# Nanobody substitutions against a cytochrome b5 heme-binding domain protein

The target was a cytochrome b5 heme-binding domain-containing protein from Mesangiospermae.

Target sequence: MAAELTAAQLRAYDGSDPSKPIYVSVRGKVYDVTSGRGFYGPGGAYAIFAGREASRALGKMSKDDADVSGDLSGLSDKELGVLADWETKFQAKYPVVARLTE

Starting nanobody, numbered sequentially along the chain: DVQLVESGGGLVQPGGSLRLSCAASGFTGPIDMEGWFRQAPGKEREFIGSIIVRYKTAFYAVSEKGRFTISRDNSKNTLYLQMNSLRPEDTAVYYCAADTLSGPGDIFDYWGQGTLVTVSS

Structure prediction before any mutation:
């Protein structure tokens, strides 16, 4: 069963509410990354991605807030390959719980 | 046996540089990502940065301010951390870590035993 989330709804899962799971969206698939709370939870190295669509930032290996988006325009073949490697890692380690509808 | 072995630690004066190495051996499949961490006495382990092994693309924690560089020699299966402009607060045990896709759900599944870096005035 596939659920759908808007970007606004996704932001509720940024780890700030400990009663909720932590979600990260990659290429429009929303992953439950709660088991990786050490990295995606508050204070973690990847916390900036929690509750957000992170595809551009992951491809660019960027921690710039402006890069935390689904906009893949201008990414090089290498950057798209890095993103594909991240997507493979997410699929291997975390369940998909929804699709992003925006 | 899977091993990650750090080396290159030691005593260094403030302002100095060190290059740490992490040799990986015994892995039956490809290493997907590697990272460097450190733990100062009485503190929690701190993430320094990571590298996507296939593309050699590195991600750094903001607090390092460009003083540290992560690189990898894939032919030697060896990860490096170049540390410049060292300060007493960089004193810590430095750990390398590796991830394969078969791990238990955290990003890094394998850890070295660490190498001590002491920055003393």
């Amino acid at each position: 069963m596939a659920a759908e989330l808007t970007a606004a709804q996704l932001r509720a899962y940024d780890g700030s509410d400990p009663s909720k799971p932590i979600y990260v969206s990659v290429r429009g698939k929303v992953y439950d990354v709660t088991s990786g709370r050490g990295f995606y939870g508050p204070g973690g190295a990847y916390a900036i991605f929690a509750g957000r669509e992170a595809s551009r930032a992951l491809g660019k290996m960027s921690k710039d807030d402006a890069d935390v988006s689904g906009d893949l325009s201008g990414l090089s073949d290498k950057e798209l390959g890095v993103l594909a490697d991240w997507e493979t890692k997410f699929q291997a380690k975390y369940p998909v719980v929804a699709r992003l509808t925006e | 046996d899977v091993q990650l072995v750090e080396s290159g630690g030691g005593l260094v004066q403030p302002g100095g540089s060190l290059r740490l190495s992490c040799a990986a051996s015994g892995f039956t499949g490809p290493i997907d990502m590697e990272g460097w961490f450190r733990q100062a006495p009485g503190k929690e382990r701190e993430f320094i940065g990571s590298i996507i092994v296939r593309y050699k693309t590195a991600f750094y924690a903001v607090s390092e301010k460009g003083r540290f560089t992560i690189s990898r020699d894939n032919s030697k299966n060896t990860l490096y951390l170049q540390m410049n402009s060292l300060r007493p607060e960089d004193t810590a045990v430095y750990y390398c870590a590796a991830d394969t896709l078969s791990g238990p759900g955290d990003i890094f599944d394998y850890w070295g035993q660490g190498t001590l870096v002491t920055v003393s005035s």

Every structure and effect reported here came from a computed prediction of the interface, and none was measured.

Mutant 1. D32Q + R54K was predicted to be tolerated, ranking about level with the starting design. The binder's D32 (CDR1) and R54 (CDR2) had formed salt bridges with target K89 and D85, respectively, whereas their replacements only grazed those partners. Neither bridge therefore appeared essential in this setting. The starting design remained the template, the best design so far and the basis for the next mutant.

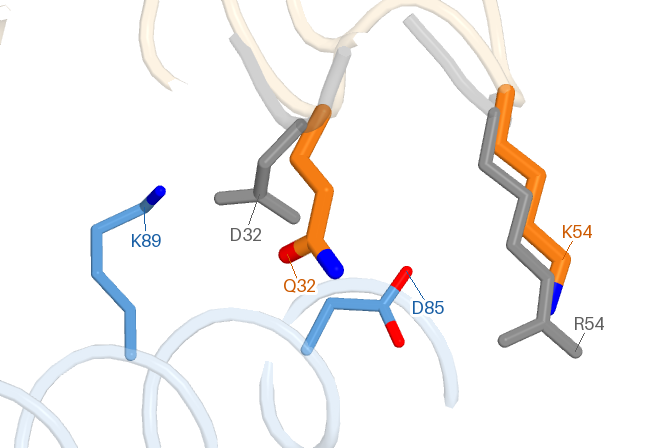
D32Q + R54K beside target D85 and K89, with old side chains in gray, new ones in orange and target residues in blue. Here and below, any dashes link polar atoms that lie close in one sampled model; the text counts only contacts that most of the models share.

Mutant 2. T100E + I107F, both in CDR3, ranked lower than the template. T100 had only brushed target K93, but I107 had rested against the target's aromatic F39, Y40 and Y46. The mutant could not be placed reliably. A rigid phenyl ring may have fitted that cluster poorly, although its effect could not be separated from that of T100E.

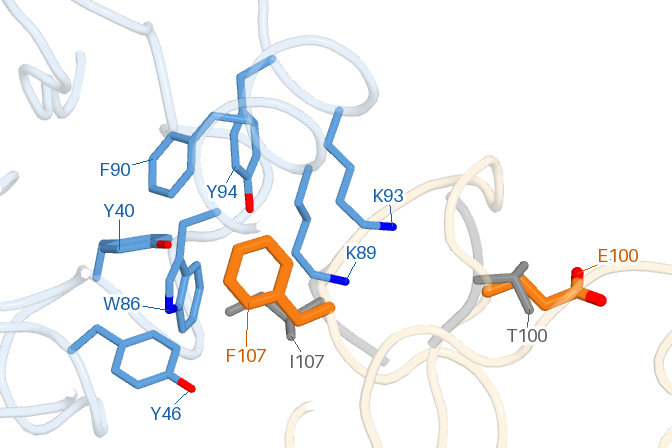
T100E + I107F with nearby target residues, including Y40, Y46, K89 and K93.

Mutant 3. D32Y + M33V + T100D underperformed in silico. In the template, D32 had paired with target K89, M33 had lain against target W86 and K89, and T100 had made little contact. No dependable binding geometry emerged. Removing the charge at 32 and shortening the side chain at 33 plausibly loosened CDR1 from this helix.

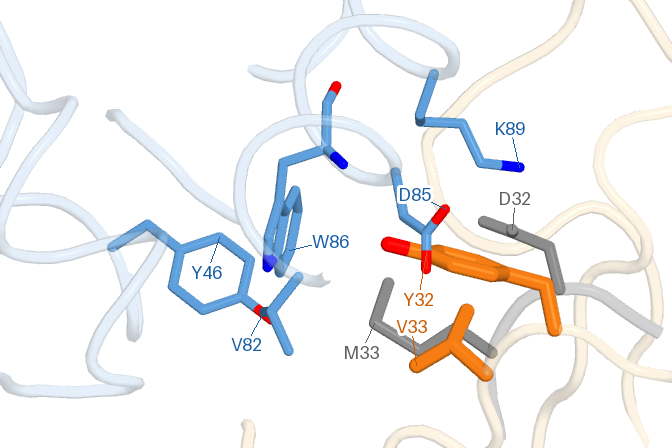
D32Y + M33V near target D85, W86 and K89.

Mutant 4. I52M + D106T ranked far higher and became the template. In CDR2, M52 kept the isoleucine's contacts with target M61 and W86 and also reached D85, against which the binder's R54 now settled. In CDR3, D106 had touched target F39 and made a backbone hydrogen bond with K93, while T106 only skimmed S35 and K93. The longer, flexible methionine may have fitted the helix surface better, but neither substitution was tested alone.

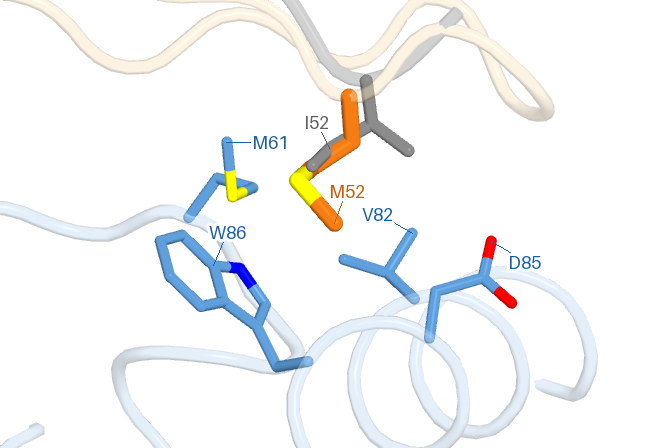
I52M among target M61, V82, D85 and W86.

Mutant 5. S50W + M52F + G105E was predicted to be very damaging. S50 in CDR2 had hydrogen-bonded to target Y46, M52 had contacted target M61, D85 and W86, and G105 in CDR3 had made only glancing contacts. The mutant's placement was uncertain. Two bulky rings so close together may have crowded CDR2, which also lost the serine hydroxyl.

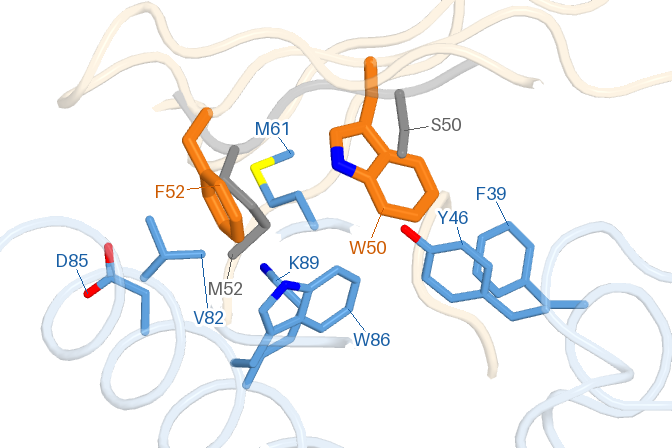
S50W + M52F with target residues including Y46, M61 and W86.

Mutant 6. F59Q + D99Y + L101F was expected to be a much weaker binder. F59 in CDR2 had covered target Y46, F49 and M61 through K63. In CDR3, D99 had formed salt bridges with target K89 and K93, and L101 had leaned on T88, K89 and A92. No trustworthy pose was obtained, but giving up an aromatic contact and a complementary charge together was a likely cost.

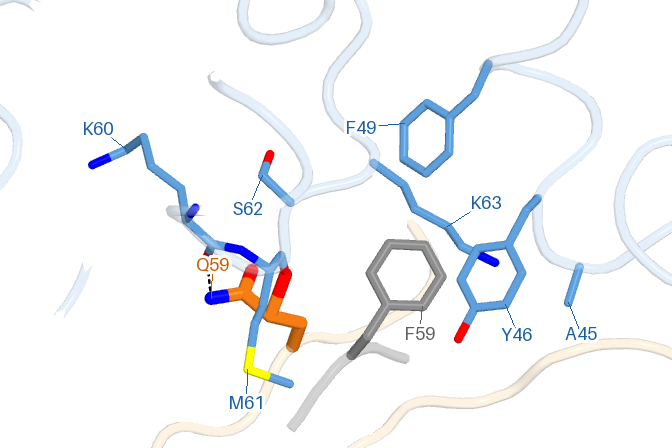
F59Q beside target Y46, F49, M61, S62 and K63.

Mutant 7. Y55E + F108W ranked far below the template. Y55 in CDR2 had lain along the target helix at K78, G81, V82 and D85, and F108 in CDR3 had met target F39. The new contacts could not be established. Glutamate removed a broad ring and may have been repelled by target D85, while tryptophan may have been too large beside F39.

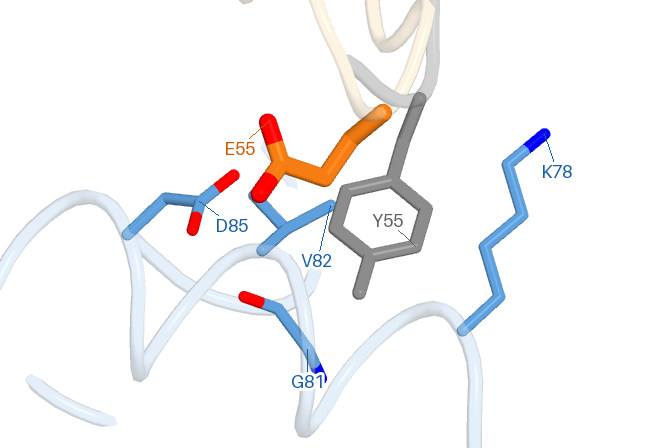
Y55E laid onto the earlier design's pose, with target K78, G81, V82 and D85.

Mutant 8. T57S + G105E + I107E outperformed the template in silico and replaced it. E107 retained the isoleucine's contact with target F39 and added a salt bridge and a backbone hydrogen bond with K89, plus a hydrogen bond to Y94. Where glycine had made only light contact, E105 rested on target S35 and bonded backbone to backbone with K93. In CDR2, S57 touched target M61 less than threonine had, and elsewhere the binder's D32 lost its bridge to K89. Glutamate seemed to suit position 107 because its methylene groups could meet a ring while its carboxylate reached polar partners, though the gain belonged to the set. G105E had also been in mutant 5, which pointed suspicion there toward the aromatic substitutions.

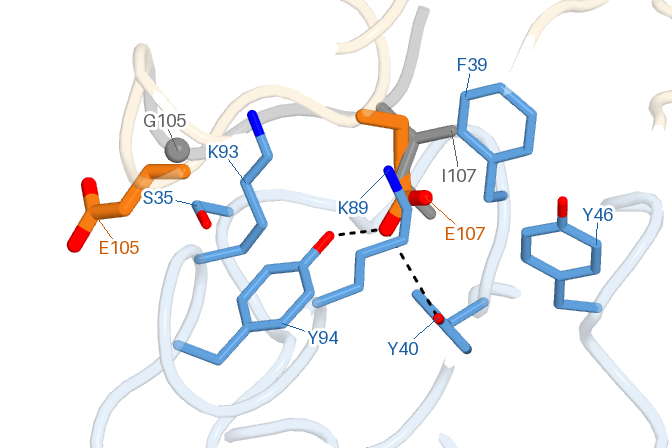
G105E + I107E with target S35, F39, K89, K93 and Y94.

Mutant 9. A58T + E105R + T106P was predicted to be harmful. Position 58 in CDR2 remained marginal to target M61. R105 kept a backbone hydrogen bond with target K93 but left S35, while P106 exchanged the threonine's backbone bond with K93 for contacts with target S35, G36 and Y94. The bond from binder S50 to target Y46 also disappeared. A positive charge near the target's lysines may have contributed.

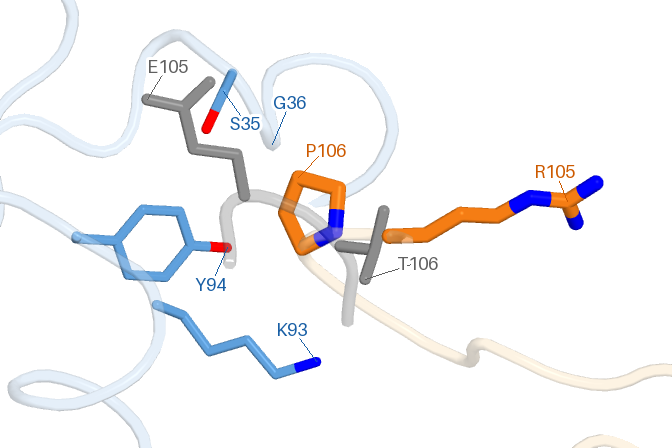
E105R + T106P near target S35, G36, K93 and Y94.

Mutant 10. S57F + L101D + E107A underperformed by a wide margin in silico. S57 had been peripheral, L101 had contacted target K89 and A92, and E107 had engaged target F39, K89 and Y94. The mutant had no well-defined pose. Alanine could not supply the glutamate's salt bridge, and aspartate offered less nonpolar surface than leucine, so either loss might have mattered.

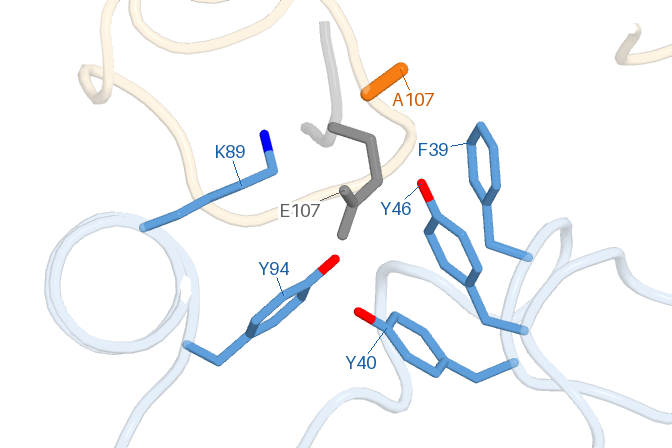
E107A laid onto the earlier design's pose, near target F39, K89 and Y94.

Mutant 11. L101W + E105W + E107Q ranked much lower. W101 lost the leucine's contacts with target K89 and A92, and W105 lay against K93 without the former backbone bond. Q107 merely skimmed target G38 and F39, with no links to K89 or Y94. The binder's framework residues F37 and F47 also came off target F39, suggesting that the disturbance spread beyond CDR3.

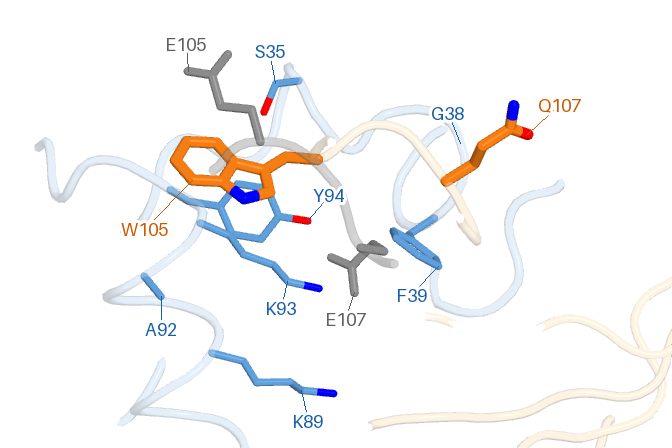
E105W + E107Q with target residues including G38, F39, K89 and K93.

Mutant 12. S50T + G103E + E105L was predicted to be strongly harmful. Despite retaining a hydroxyl, T50 lost the hydrogen bond to target Y46. In CDR3, G103 and E105 had both made backbone bonds with target K93, but E103 found no consistent partner and L105 scarcely reached it. Binder F37 and F47 again left target F39. Glycine's flexibility may have helped the loop approach K93.

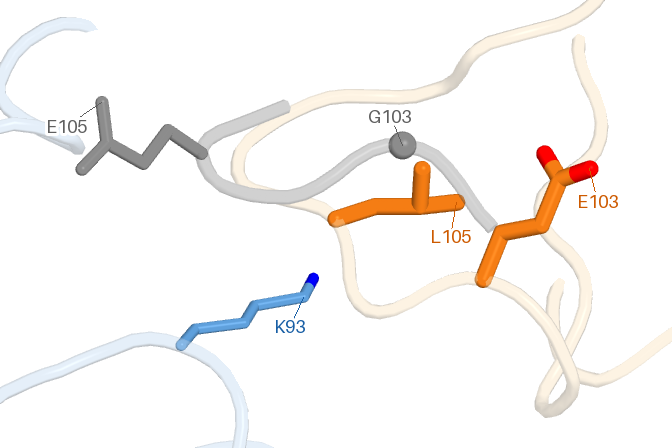
G103E + E105L beside target K93, with the old binder laid onto the new pose.

Mutant 13. M33D + R54H was expected to bind far more weakly. D33 gained a salt bridge with target K89 but gave up the methionine's nonpolar contacts with W86 and K89. H54 lost the arginine's bridge to target D85. Since losing that bridge had been tolerated in mutant 1, on an earlier template, placing a charge beside W86 was the likelier problem.

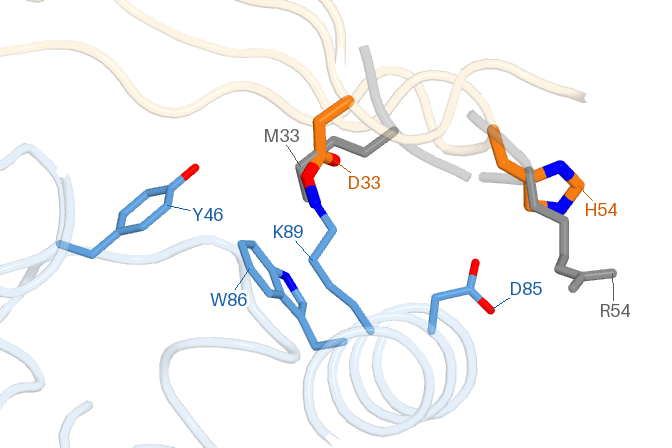
M33D + R54H with target Y46, D85, W86 and K89.

Mutant 14. Y55S + S57L + F59V ranked far lower. It removed the CDR2 rings that had covered the target helix between K78 and D85 and the patch around target Y46, F49 and M61. The complex could not be modelled with confidence. A larger side chain at the lightly engaged position 57 apparently could not make up for the missing aromatic surface.

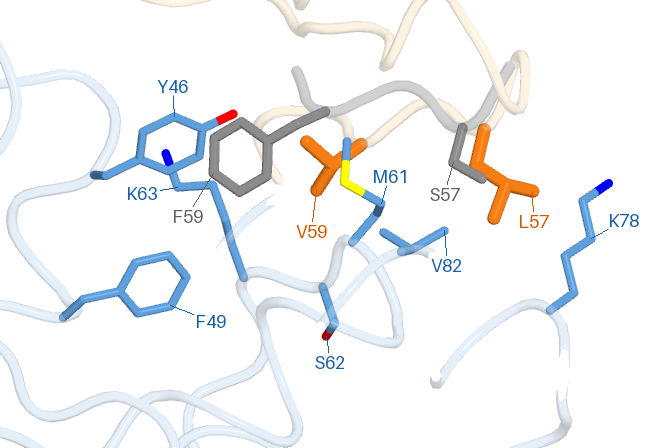
S57L + F59V near target Y46, F49, M61 and V82.

Mutant 15. A58T + T106D + E107I underperformed in silico. Positions 58 and 106 kept their respective contacts with target M61 and K93. I107 spread across target F39, Y40 and Y46 but lacked the glutamate's bonds with K89 and Y94. Although binder D32 recovered its bridge to K89, the result suggested that the polar links at 107 were worth more than added hydrophobic contact.

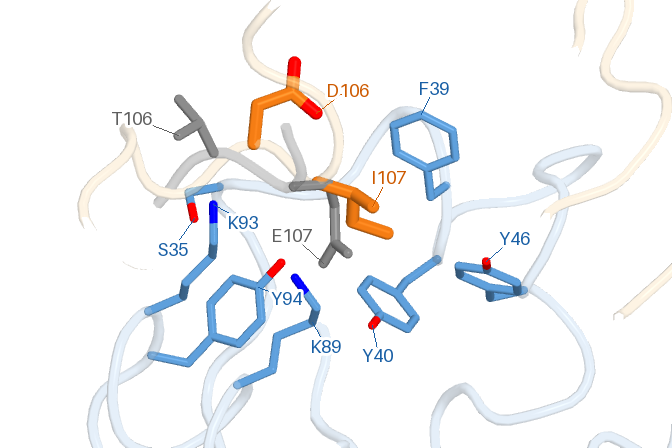
T106D + E107I with target F39, Y40, Y46, K89, K93 and Y94.

Mutant 16. Y55F + S57R + F108K was predicted to be highly damaging. The binder shifted on the target, with F55 now against D85 and T88 and away from K78, G81 and V82. Unlike the lightly engaged serine, R57 rested on target V82 and formed a salt bridge with D85, but K108 abandoned target F39. The new bridge apparently did not offset the lost aromatic contacts.

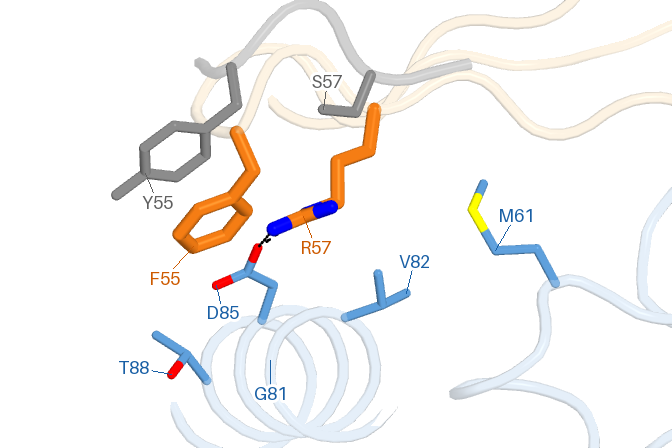
Y55F + S57R near target V82, D85 and T88, with the old binder laid onto the new pose.

Mutant 17. Y55I + P104N + D109W ranked far beneath the template. Y55 had covered the helix around target G81, while in CDR3 P104 had brushed target A92 and K93, and D109 had formed a salt bridge with K93. No reliable arrangement was found. Loss of the flat ring, the proline's rigidity or the charge pair could each have contributed.

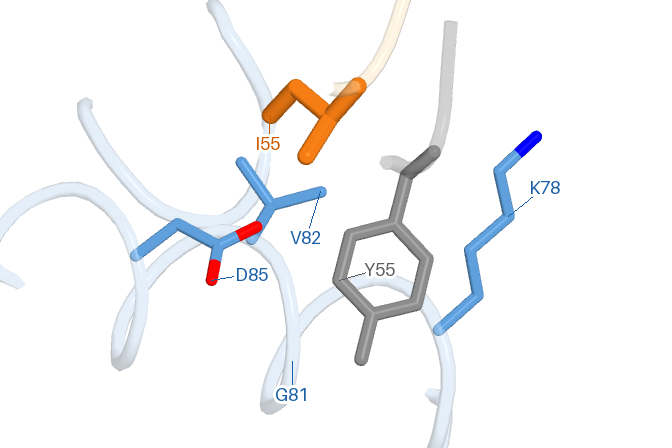
Y55I beside target K78, G81, V82 and D85.

Mutant 18. A58W + E105N underperformed severely in silico. W58 made no more contact with target M61 than alanine had, and N105 kept only faint contact with target S35 and K93, losing the backbone bond. Binder R54 also lost its bridge to target D85, and binder Y60 its backbone bond with target K63. These changes did not clearly explain the size of the drop.

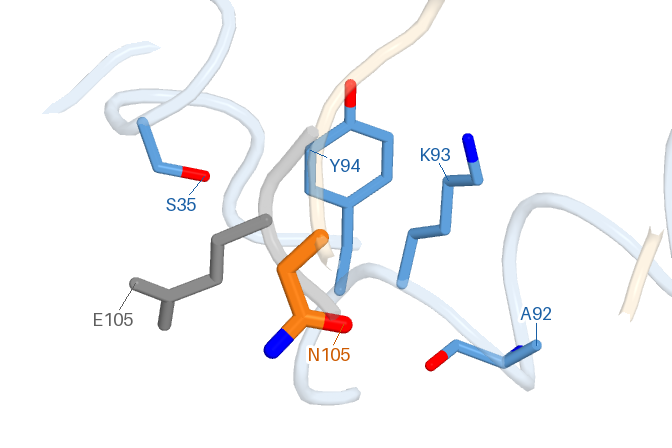
E105N with target S35, A92, K93 and Y94.

Mutant 19. E105Y + E107I was expected to be a weaker binder, and the template was kept. Y105 only grazed target S35 and lacked the backbone bond with K93. As in mutant 15, I107 contacted target F39, Y40 and Y46 at the expense of the links to K89 and Y94, again suggesting a preference for polar contacts here.

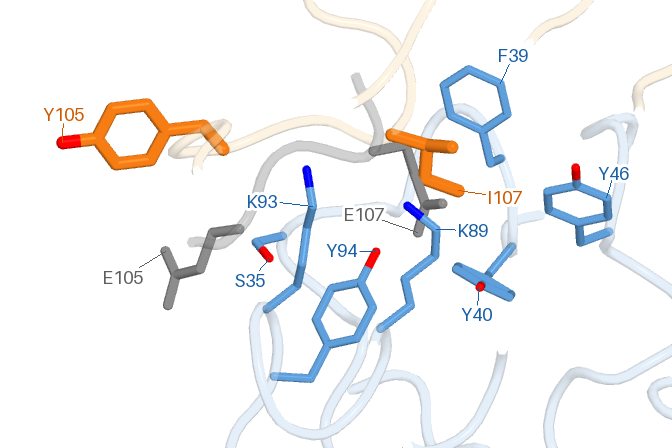
E105Y + E107I among target S35, F39, Y40, Y46, K89, K93 and Y94.

The best design overall was mutant 8, carrying I52M + T57S + G105E + D106T + I107E. It ranked far higher than the starting nanobody, and its interface was predicted with confidence.

Final sequence: DVQLVESGGGLVQPGGSLRLSCAASGFTGPIDMEGWFRQAPGKEREFIGSIMVRYKSAFYAVSEKGRFTISRDNSKNTLYLQMNSLRPEDTAVYYCAADTLSGPETEFDYWGQGTLVTVSS

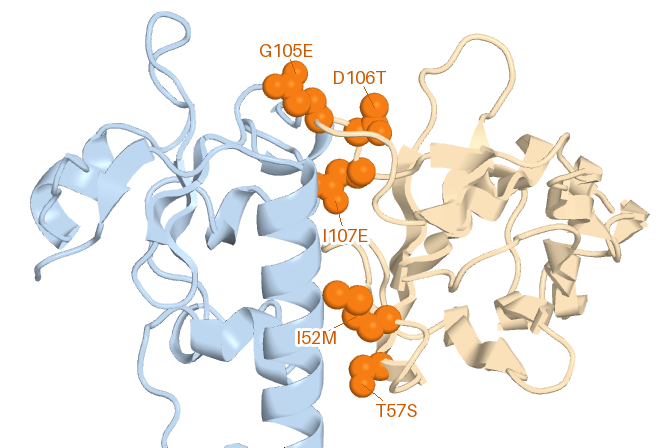
The whole final complex, with the target in pale blue, the binder in pale orange and side chains that differ from the start as orange spheres.

The predictions favored an acidic CDR3 facing target K89 and K93, with salt bridges from binder D99, E107 and D109 and backbone bonds involving G103, E105 and T106. Glutamate appeared well suited to 107, where it also reached target F39 and Y94. Every mutant that replaced E105 or E107 ranked lower, although each carried more than one substitution.

Elsewhere, the predictions favored flexible, nonpolar methionines at binder positions 33 and 52 against target W86, leucine at 101 beside target K89 and A92, and a small serine at 50 bonded to target Y46. Aromatic binder residues carried much of the rest: Y55 on the target helix around G81, F59 over target Y46, F49 and M61, and F37, F47 and F108 around target F39. The predictions disfavored combinations that stripped the rings from 55, 59 or 108, added bulky aromatics at 50, 52, 58 or 101, or gained a salt bridge at the cost of an established hydrophobic contact.